# Editing a nanobody against a ParB-like protein

The target is a ParB N-terminal domain-containing protein from Candidatus Micrarchaeota, possibly a single domain of it.

Target sequence: MRFHIVCISELKGHEFPEQSRVDELERDLRKRGTLLKPIVADRGTKVILDGHCRCDALRRLGCSKVAVRFVDYSSGEIEVRRWSGGEITKEEVLEAGMRGILMKPKTSKHMIIRDGRRLHISRICRNEHIPLAKLS

Starting nanobody: QVQLQESGGGLVQAGGSLRLSCAASGSILSSNSVGWYRQAPGKEREFVAAITPGGNTAYADSVKGRFTISRDNAKNTVYLQMNSLKPEDTAVYYCAVASPYGGGIDYWGQGTQVTVSS

Structure prediction before any mutation:
Amino acid sequence: MRFHIVCISELKGHEFPEQSRVDELERDLRKRGTLLKPIVADRGTKVILDGHCRCDALRRLGCSKVAVRFVDYSSGEIEVRRWSGGEITKEEVLEAGMRGILMKPKTSKHMIIRDGRRLHISRICRNEHIPLAKLS
Amino acid sequence: QVQLQESGGGLVQAGGSLRLSCAASGSILSSNSVGWYRQAPGKEREFVAAITPGGNTAYADSVKGRFTISRDNAKNTVYLQMNSLKPEDTAVYYCAVASPYGGGIDYWGQGTQVTVSS
């Protein structure tokens, strides 16, 4: 499994971050000194699929970079749903990110199919413990 | 240095209305998605409403139908009209400018206090 360290400015968010989660992550990052896992973004568009709050927390700490695992969002293995239970499409997520039309927090929930099981997409990332010094 | 200035907060009785304003210099409020967040005593800061450069809006469920976000590009100002106010709307309200890239918030205002008495 590979991840890349990229400038946060190269990625596109599609949701406003949930500030309570950003606060938790900022405290964890400051105390631990490492980013545990890469975030997940679409390779082709650079739209963030999972990690809006981590990016915001890193920026609060003065970091300009983030570790990211790129995926092919067009893959049939990746699904998106609303947290609320309604429908949402990959096209809507990509349009939001590409056009800067940010959705409210906790709108999209990304899943990946592995061995017939539907798992949250963050499960494709391992703990990597990336030092914040490498993300400055 | 970009600074966001909220105004329009105050004390109001339940059922009343207030209009919050967020002003900045330049085009930052017309060129970016702008959100309102609020933080009640002892609680985490939470999303309230947002407006995109194209005029699309989004609202937290708790305020939908009661609050309206709008933008006046000539004045470089974003407004939050708050109607049918409830005691649970009591909070400090913050204007936030979202990053066009990378996700997250580029700029925060200092906040304006809204207090709704029963």

The site combines helical target residues, including Gln19, Asp56 and Arg59, with loops bearing Phe16, Pro17 and Gly100 to Lys104. Numbering is sequential along each chain, without an antibody scheme. All structures and outcomes here are computed, and none has been tested experimentally. Each mutant is compared with the template, the best design so far.

## Gly104Asn and Asp106Thr

Problem: Is binding predicted to improve with Gly104Asn and Asp106Thr in CDR3?

Solution: No, it is predicted to worsen. In the template, binder Gly104 grazes target Pro17 and Asp56, while binder Asp106 forms a salt bridge with target Arg59. The mutant cannot be placed reliably, and either edit could be responsible.

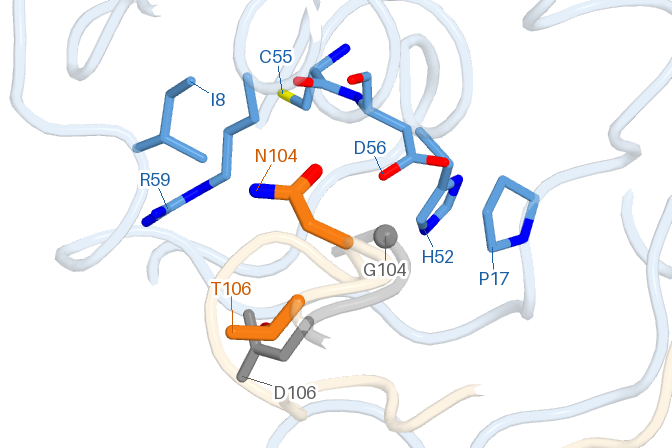
Gly104Asn and Asp106Thr near target Pro17, Asp56 and Arg59, with old side chains gray, new ones orange and target residues blue. Throughout, dashed lines are the polar contacts of just the one model drawn; the text goes by what most predictions agree on, which may be fewer bonds.

## Ser33His and Ala98Leu

Problem: What is the verdict on Ser33His in CDR1 with Ala98Leu in CDR3?

Solution: Unfavourable, with weaker predicted binding. Both original residues rest against target Phe16, and binder Ser33 hydrogen-bonds to the backbone of target Gly100. No convincing pose emerges, perhaps because larger side chains crowd the ring.

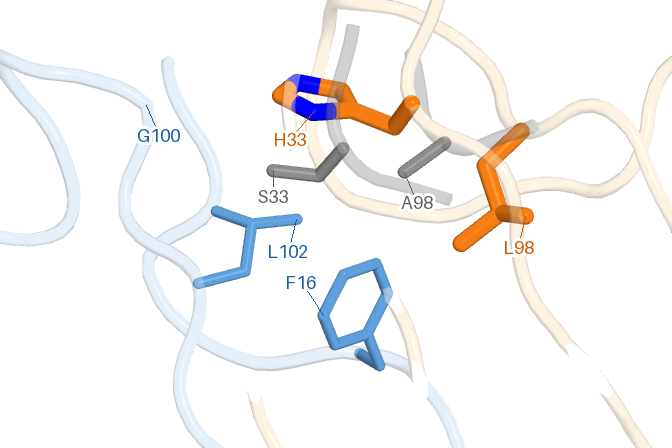
Ser33His and Ala98Leu with target Phe16, Gly100 and Leu102.

## Ala58Asn

Problem: Would Ala58Asn in CDR2 be expected to bind better or worse than the template?

Solution: Neither; about the same. Alanine only brushes target Lys104, whereas asparagine packs against it and hydrogen-bonds to the backbone of target Leu102. The extra contacts bring no clear benefit, so the edit is left behind.

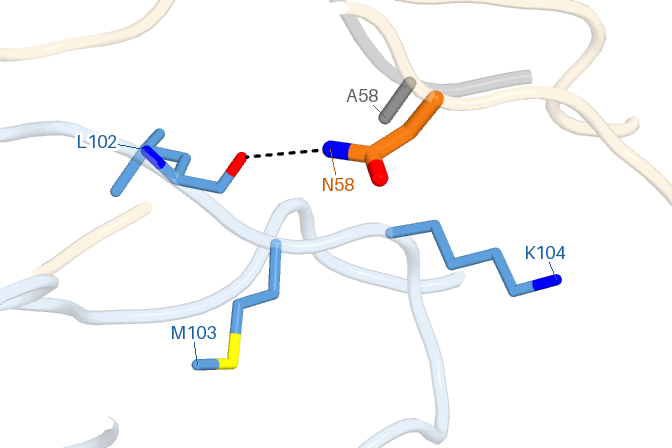
Ala58Asn beside target Leu102, Met103 and Lys104.

## Gly35Thr

Problem: Would Gly35Thr in CDR1 be worth keeping?

Solution: No, predicted binding declines. Binder Gly35 lightly touches target Phe16, and with threonine the complex becomes uncertain. Glycine probably leaves room that the ring needs.

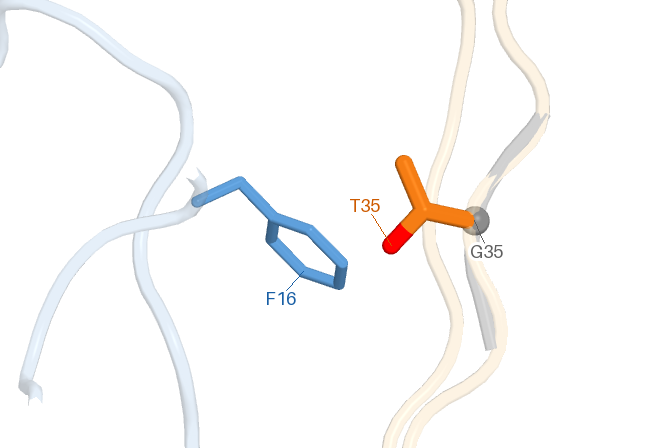
Gly35Thr near target Phe16, with the mutant laid onto the earlier pose.

## Ser33Ile and Ser99Asn

Problem: What happens to affinity with Ser33Ile and, in CDR3, Ser99Asn?

Solution: Predicted affinity falls. The binder's serines hydrogen-bond to the target's Gly100 backbone and Arg59, respectively. Isoleucine's side chain cannot do this, but the mutant has no dependable pose and neither edit can be singled out.

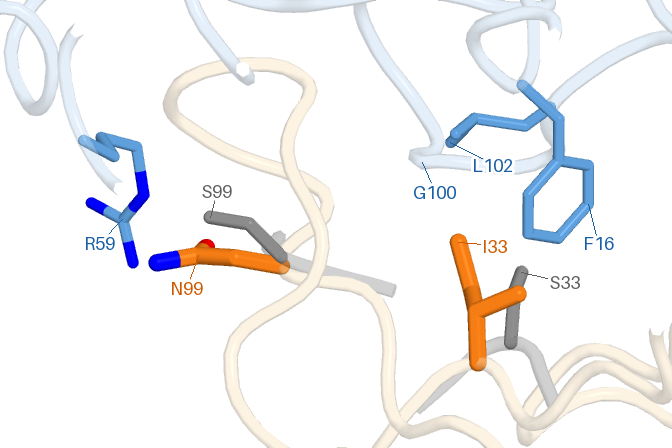
Ser33Ile and Ser99Asn with target Phe16, Arg59, Gly100 and Leu102.

## Tyr101Ser and Asp106Ile

Problem: Does the modelled binder do better with Tyr101Ser and Asp106Ile in CDR3?

Solution: Yes, better. Serine keeps the tyrosine's contact with target Ser9, while isoleucine trades the salt bridge with target Arg59 for packing. Arginine's long side chain can accommodate a nonpolar neighbour, and the charge pair appears dispensable. The edits share the credit and enter the template together.

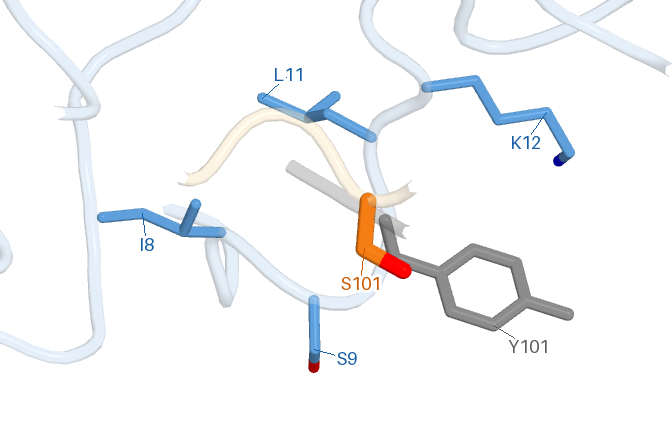
Tyr101Ser beside target Ile8, Ser9, Leu11 and Lys12.

## Ser33Leu and Gly103Glu

Problem: How should we judge Ser33Leu with Gly103Glu in CDR3?

Solution: Very unfavourably, as predicted binding is far weaker. Binder Ser33 now lies against target Leu102 as well as Phe16, and binder Gly103's backbone hydrogen-bonds to target Arg59. The mutant finds no secure placement; lost polarity at 33 or added bulk at 103 could explain it.

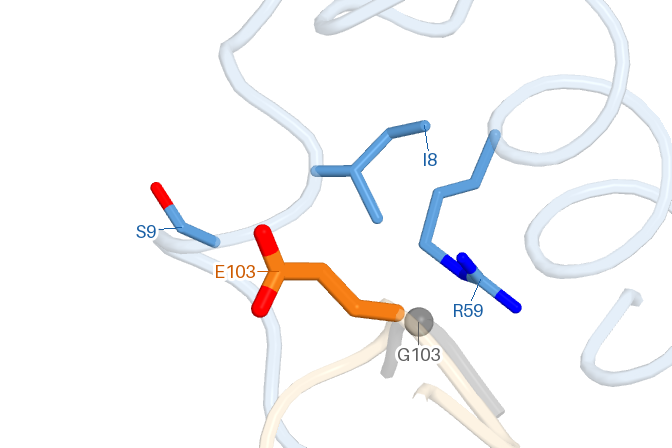
Gly103Glu near target Ile8, Ser9 and Arg59.

## Ser33Asn

Problem: Should Ser33Asn bind better or worse than the template?

Solution: Better, by prediction. Asparagine retains the packing against target Phe16 and Leu102 and the hydrogen bond to the Gly100 backbone, and adds one to the Leu102 backbone. A compact amide, able to donate and accept hydrogen bonds, seems well matched to this loop. It joins the template.

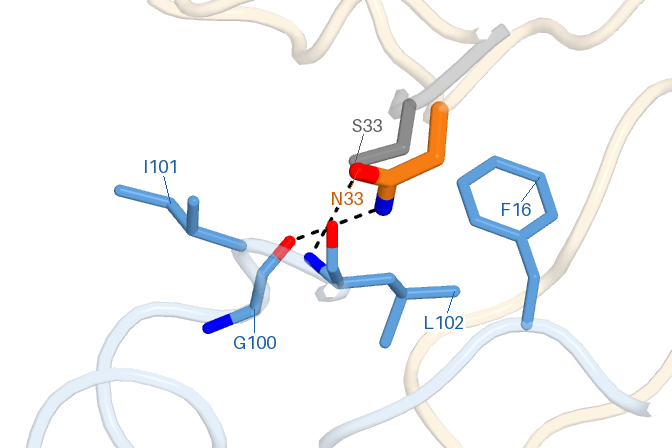
Ser33Asn with target Phe16, Gly100, Ile101 and Leu102.

## Gly103Ala and Ile105Met

Problem: Would Gly103Ala and Ile105Met in CDR3 be worth adopting?

Solution: No, predicted binding declines sharply. Binder Ile105 packs against target Phe16 and Pro17, its backbone bonding to target Asp56 and Arg59; binder Gly103's backbone also bonds to Arg59. Even these modest edits leave the pose unresolved, suggesting a close fit.

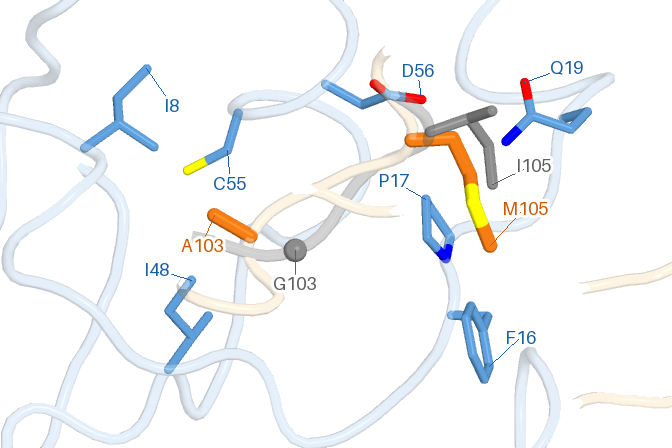
Ile105Met and Gly103Ala with target Ile8, Phe16, Pro17 and Asp56.

## Thr52Ser

Problem: What happens to affinity when Thr52Ser enters CDR2?

Solution: Predicted affinity rises greatly. Serine packs against target Ile101 as threonine does, and binder Asn56 now joins it, while binder Pro100 loses contact with target Gly100. Removing a methyl group may let CDR2 settle closer, though the contacts hardly explain so large a gain. The edit is kept.

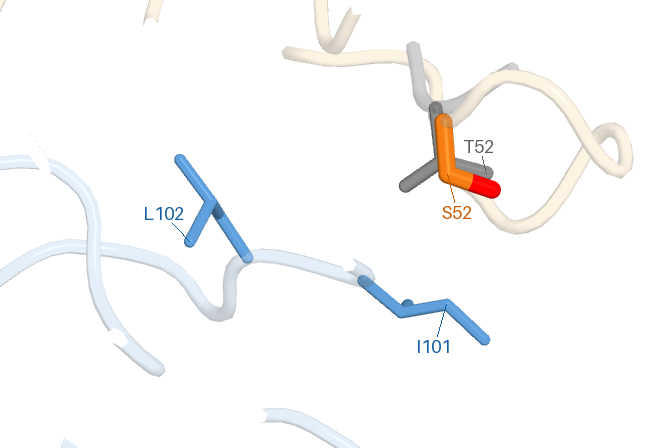
Thr52Ser beside target Ile101 and Leu102.

## Asn33Arg and Ser52Tyr

Problem: Is binding predicted to improve with Asn33Arg and Ser52Tyr?

Solution: No, it becomes far worse. The template's compact residues sit against the target's Gly100 to Leu102 stretch, with binder Asn33 bonded to its backbone. Their much larger replacements yield no trustworthy complex, plausibly for lack of room.

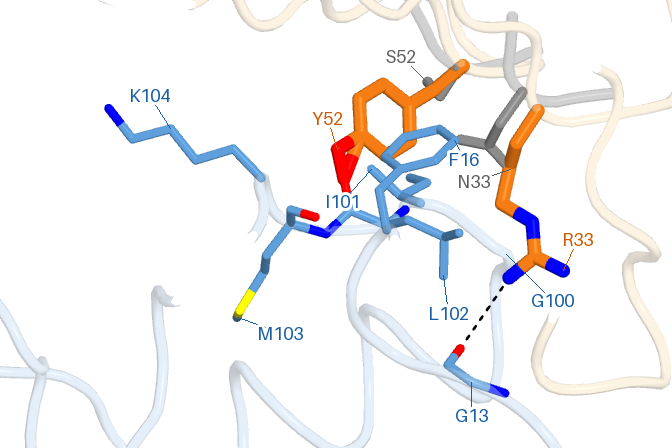
Asn33Arg and Ser52Tyr with target Phe16 and Gly100 to Lys104.

## Gly102Ile and Gly103Asp

Problem: What is the verdict on Gly102Ile with Gly103Asp in CDR3?

Solution: Strongly unfavourable, with much weaker predicted binding. Isoleucine meets target Arg59, and aspartate, replacing a loosely touching glycine, meets target Ile48, His52 and Cys55. However, the backbone hydrogen bonds from binder 102 to target Leu11 and binder Pro100 to target Gly13 disappear. The loop seems to shift, and the new packing does not compensate.

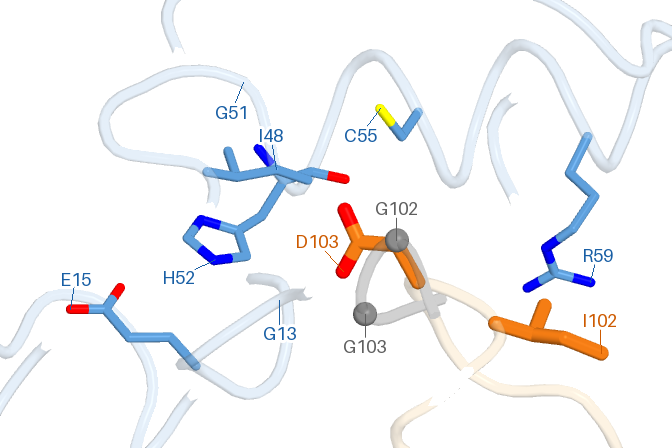
Gly103Asp and Gly102Ile with target Ile48, His52, Cys55 and Arg59.

## Gly54Val and Gly104Val

Problem: Would Gly54Val in CDR2 with Gly104Val in CDR3 bind better or worse?

Solution: Better than the template, in the model. Binder position 54, previously without a steady contact, now packs against target Ile101. Position 104 goes from a glancing touch to packing against target Cys55, Asp56 and Arg59. Small nonpolar side chains plausibly fill spare space, although their separate contributions are unknown. Both are carried forward.

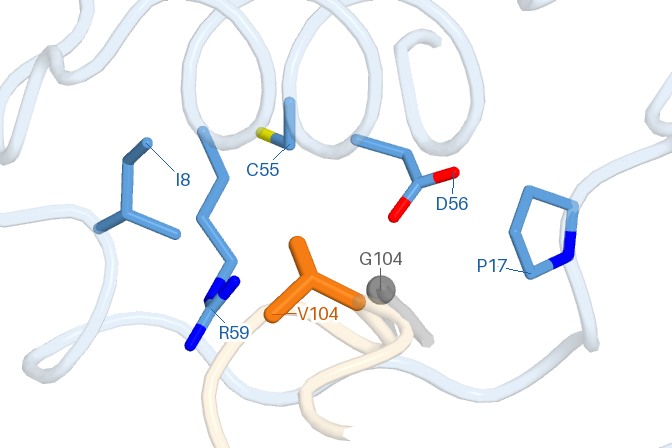
Gly104Val with target Pro17, Cys55, Asp56 and Arg59.

## Gly102Arg

Problem: Is Gly102Arg worth keeping?

Solution: No, predicted binding drops steeply. Arginine merely skims target Gly13, and glycine's backbone bond to target Leu11 is gone. Binder Ser101 and Ile106 also lose their packing against target Ser9 and Arg59. Since the isoleucine mutant loses the same bond, the loop may need glycine's smallness or flexibility here.

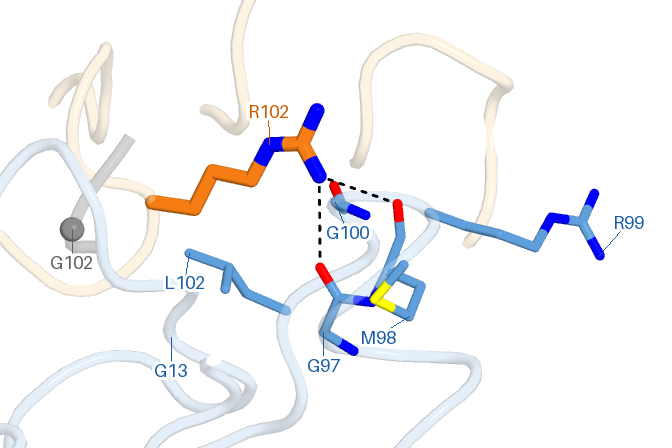
Gly102Arg with target Gly13, Arg99 and Gly100, the old binder laid onto the new pose.

## Ala98Ser and Ile105Gly

Problem: How does affinity respond to Ala98Ser and Ile105Gly?

Solution: Predicted affinity falls a long way. Both original residues pack against target Phe16, and binder Ile105 also covers target Pro17. No reliable pose remains, possibly because the edits remove nonpolar surface around these rings.

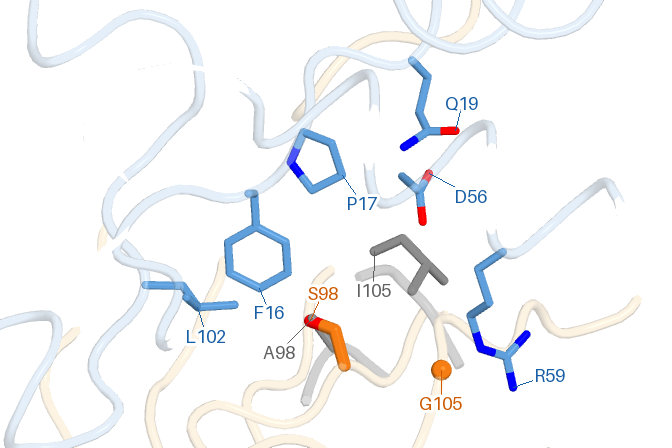
Ile105Gly and Ala98Ser near target Phe16 and Pro17, with the mutant laid onto the earlier pose.

## Pro53Lys and Tyr59Leu

Problem: Does predicted binding improve with Pro53Lys and Tyr59Leu in CDR2?

Solution: No, it stays about the same. Binder position 53 exchanges a faint contact with target Gly100 for one with Arg99, and position 59 still only grazes target Lys104. Both appear peripheral, and the template stands.

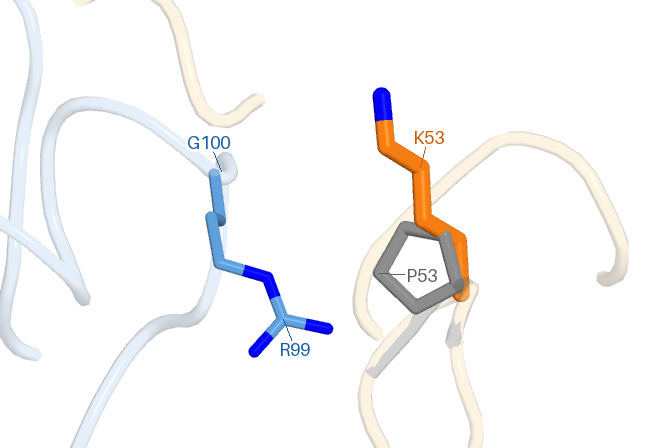
Pro53Lys near target Arg99 and Gly100.

## What this target wants

The best design carries Ser33Asn, Thr52Ser, Gly54Val, Tyr101Ser, Gly104Val and Asp106Ile. Its interface is confidently modelled, and its predicted binding is far better than the starting nanobody's.

Final sequence: QVQLQESGGGLVQAGGSLRLSCAASGSILSSNNVGWYRQAPGKEREFVAAISPVGNTAYADSVKGRFTISRDNAKNTVYLQMNSLKPEDTAVYYCAVASPSGGVIIYWGQGTQVTVSS

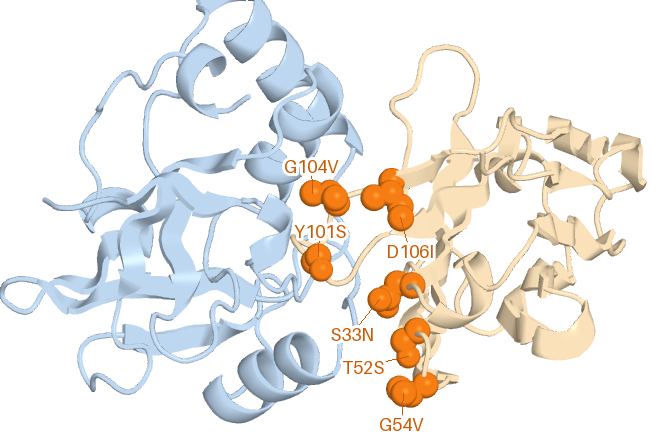
The final complex, with the target pale blue, the binder pale orange and side chains that differ from the start as orange spheres.

The predictions favor a snug, largely nonpolar enclosure for target Phe16, formed by binder Tyr37, Phe47, Ala50, Ala98 and Ile105, with Gly35 left small. The framework also packs against target Gln19 through Tyr37, Arg45 and Trp108, and pairs Asp61 with target Lys104, though these residues go untested.

Along the target's Gly100 to Leu102 stretch, they favor a compact hydrogen-bonding asparagine at binder 33 and a small serine at 52. Valines at 54 and 104, serine at 101 and isoleucine at 106 are supported as pairs of edits, with Val104 and Ile106 giving target Arg59 nonpolar partners.

They argue against replacing binder Gly102, whose backbone bonds to target Leu11. With less certainty, because the evidence comes from paired edits, they also discourage bulky residues at 33 and 52 and changes to Ala98, Gly103 or Ile105.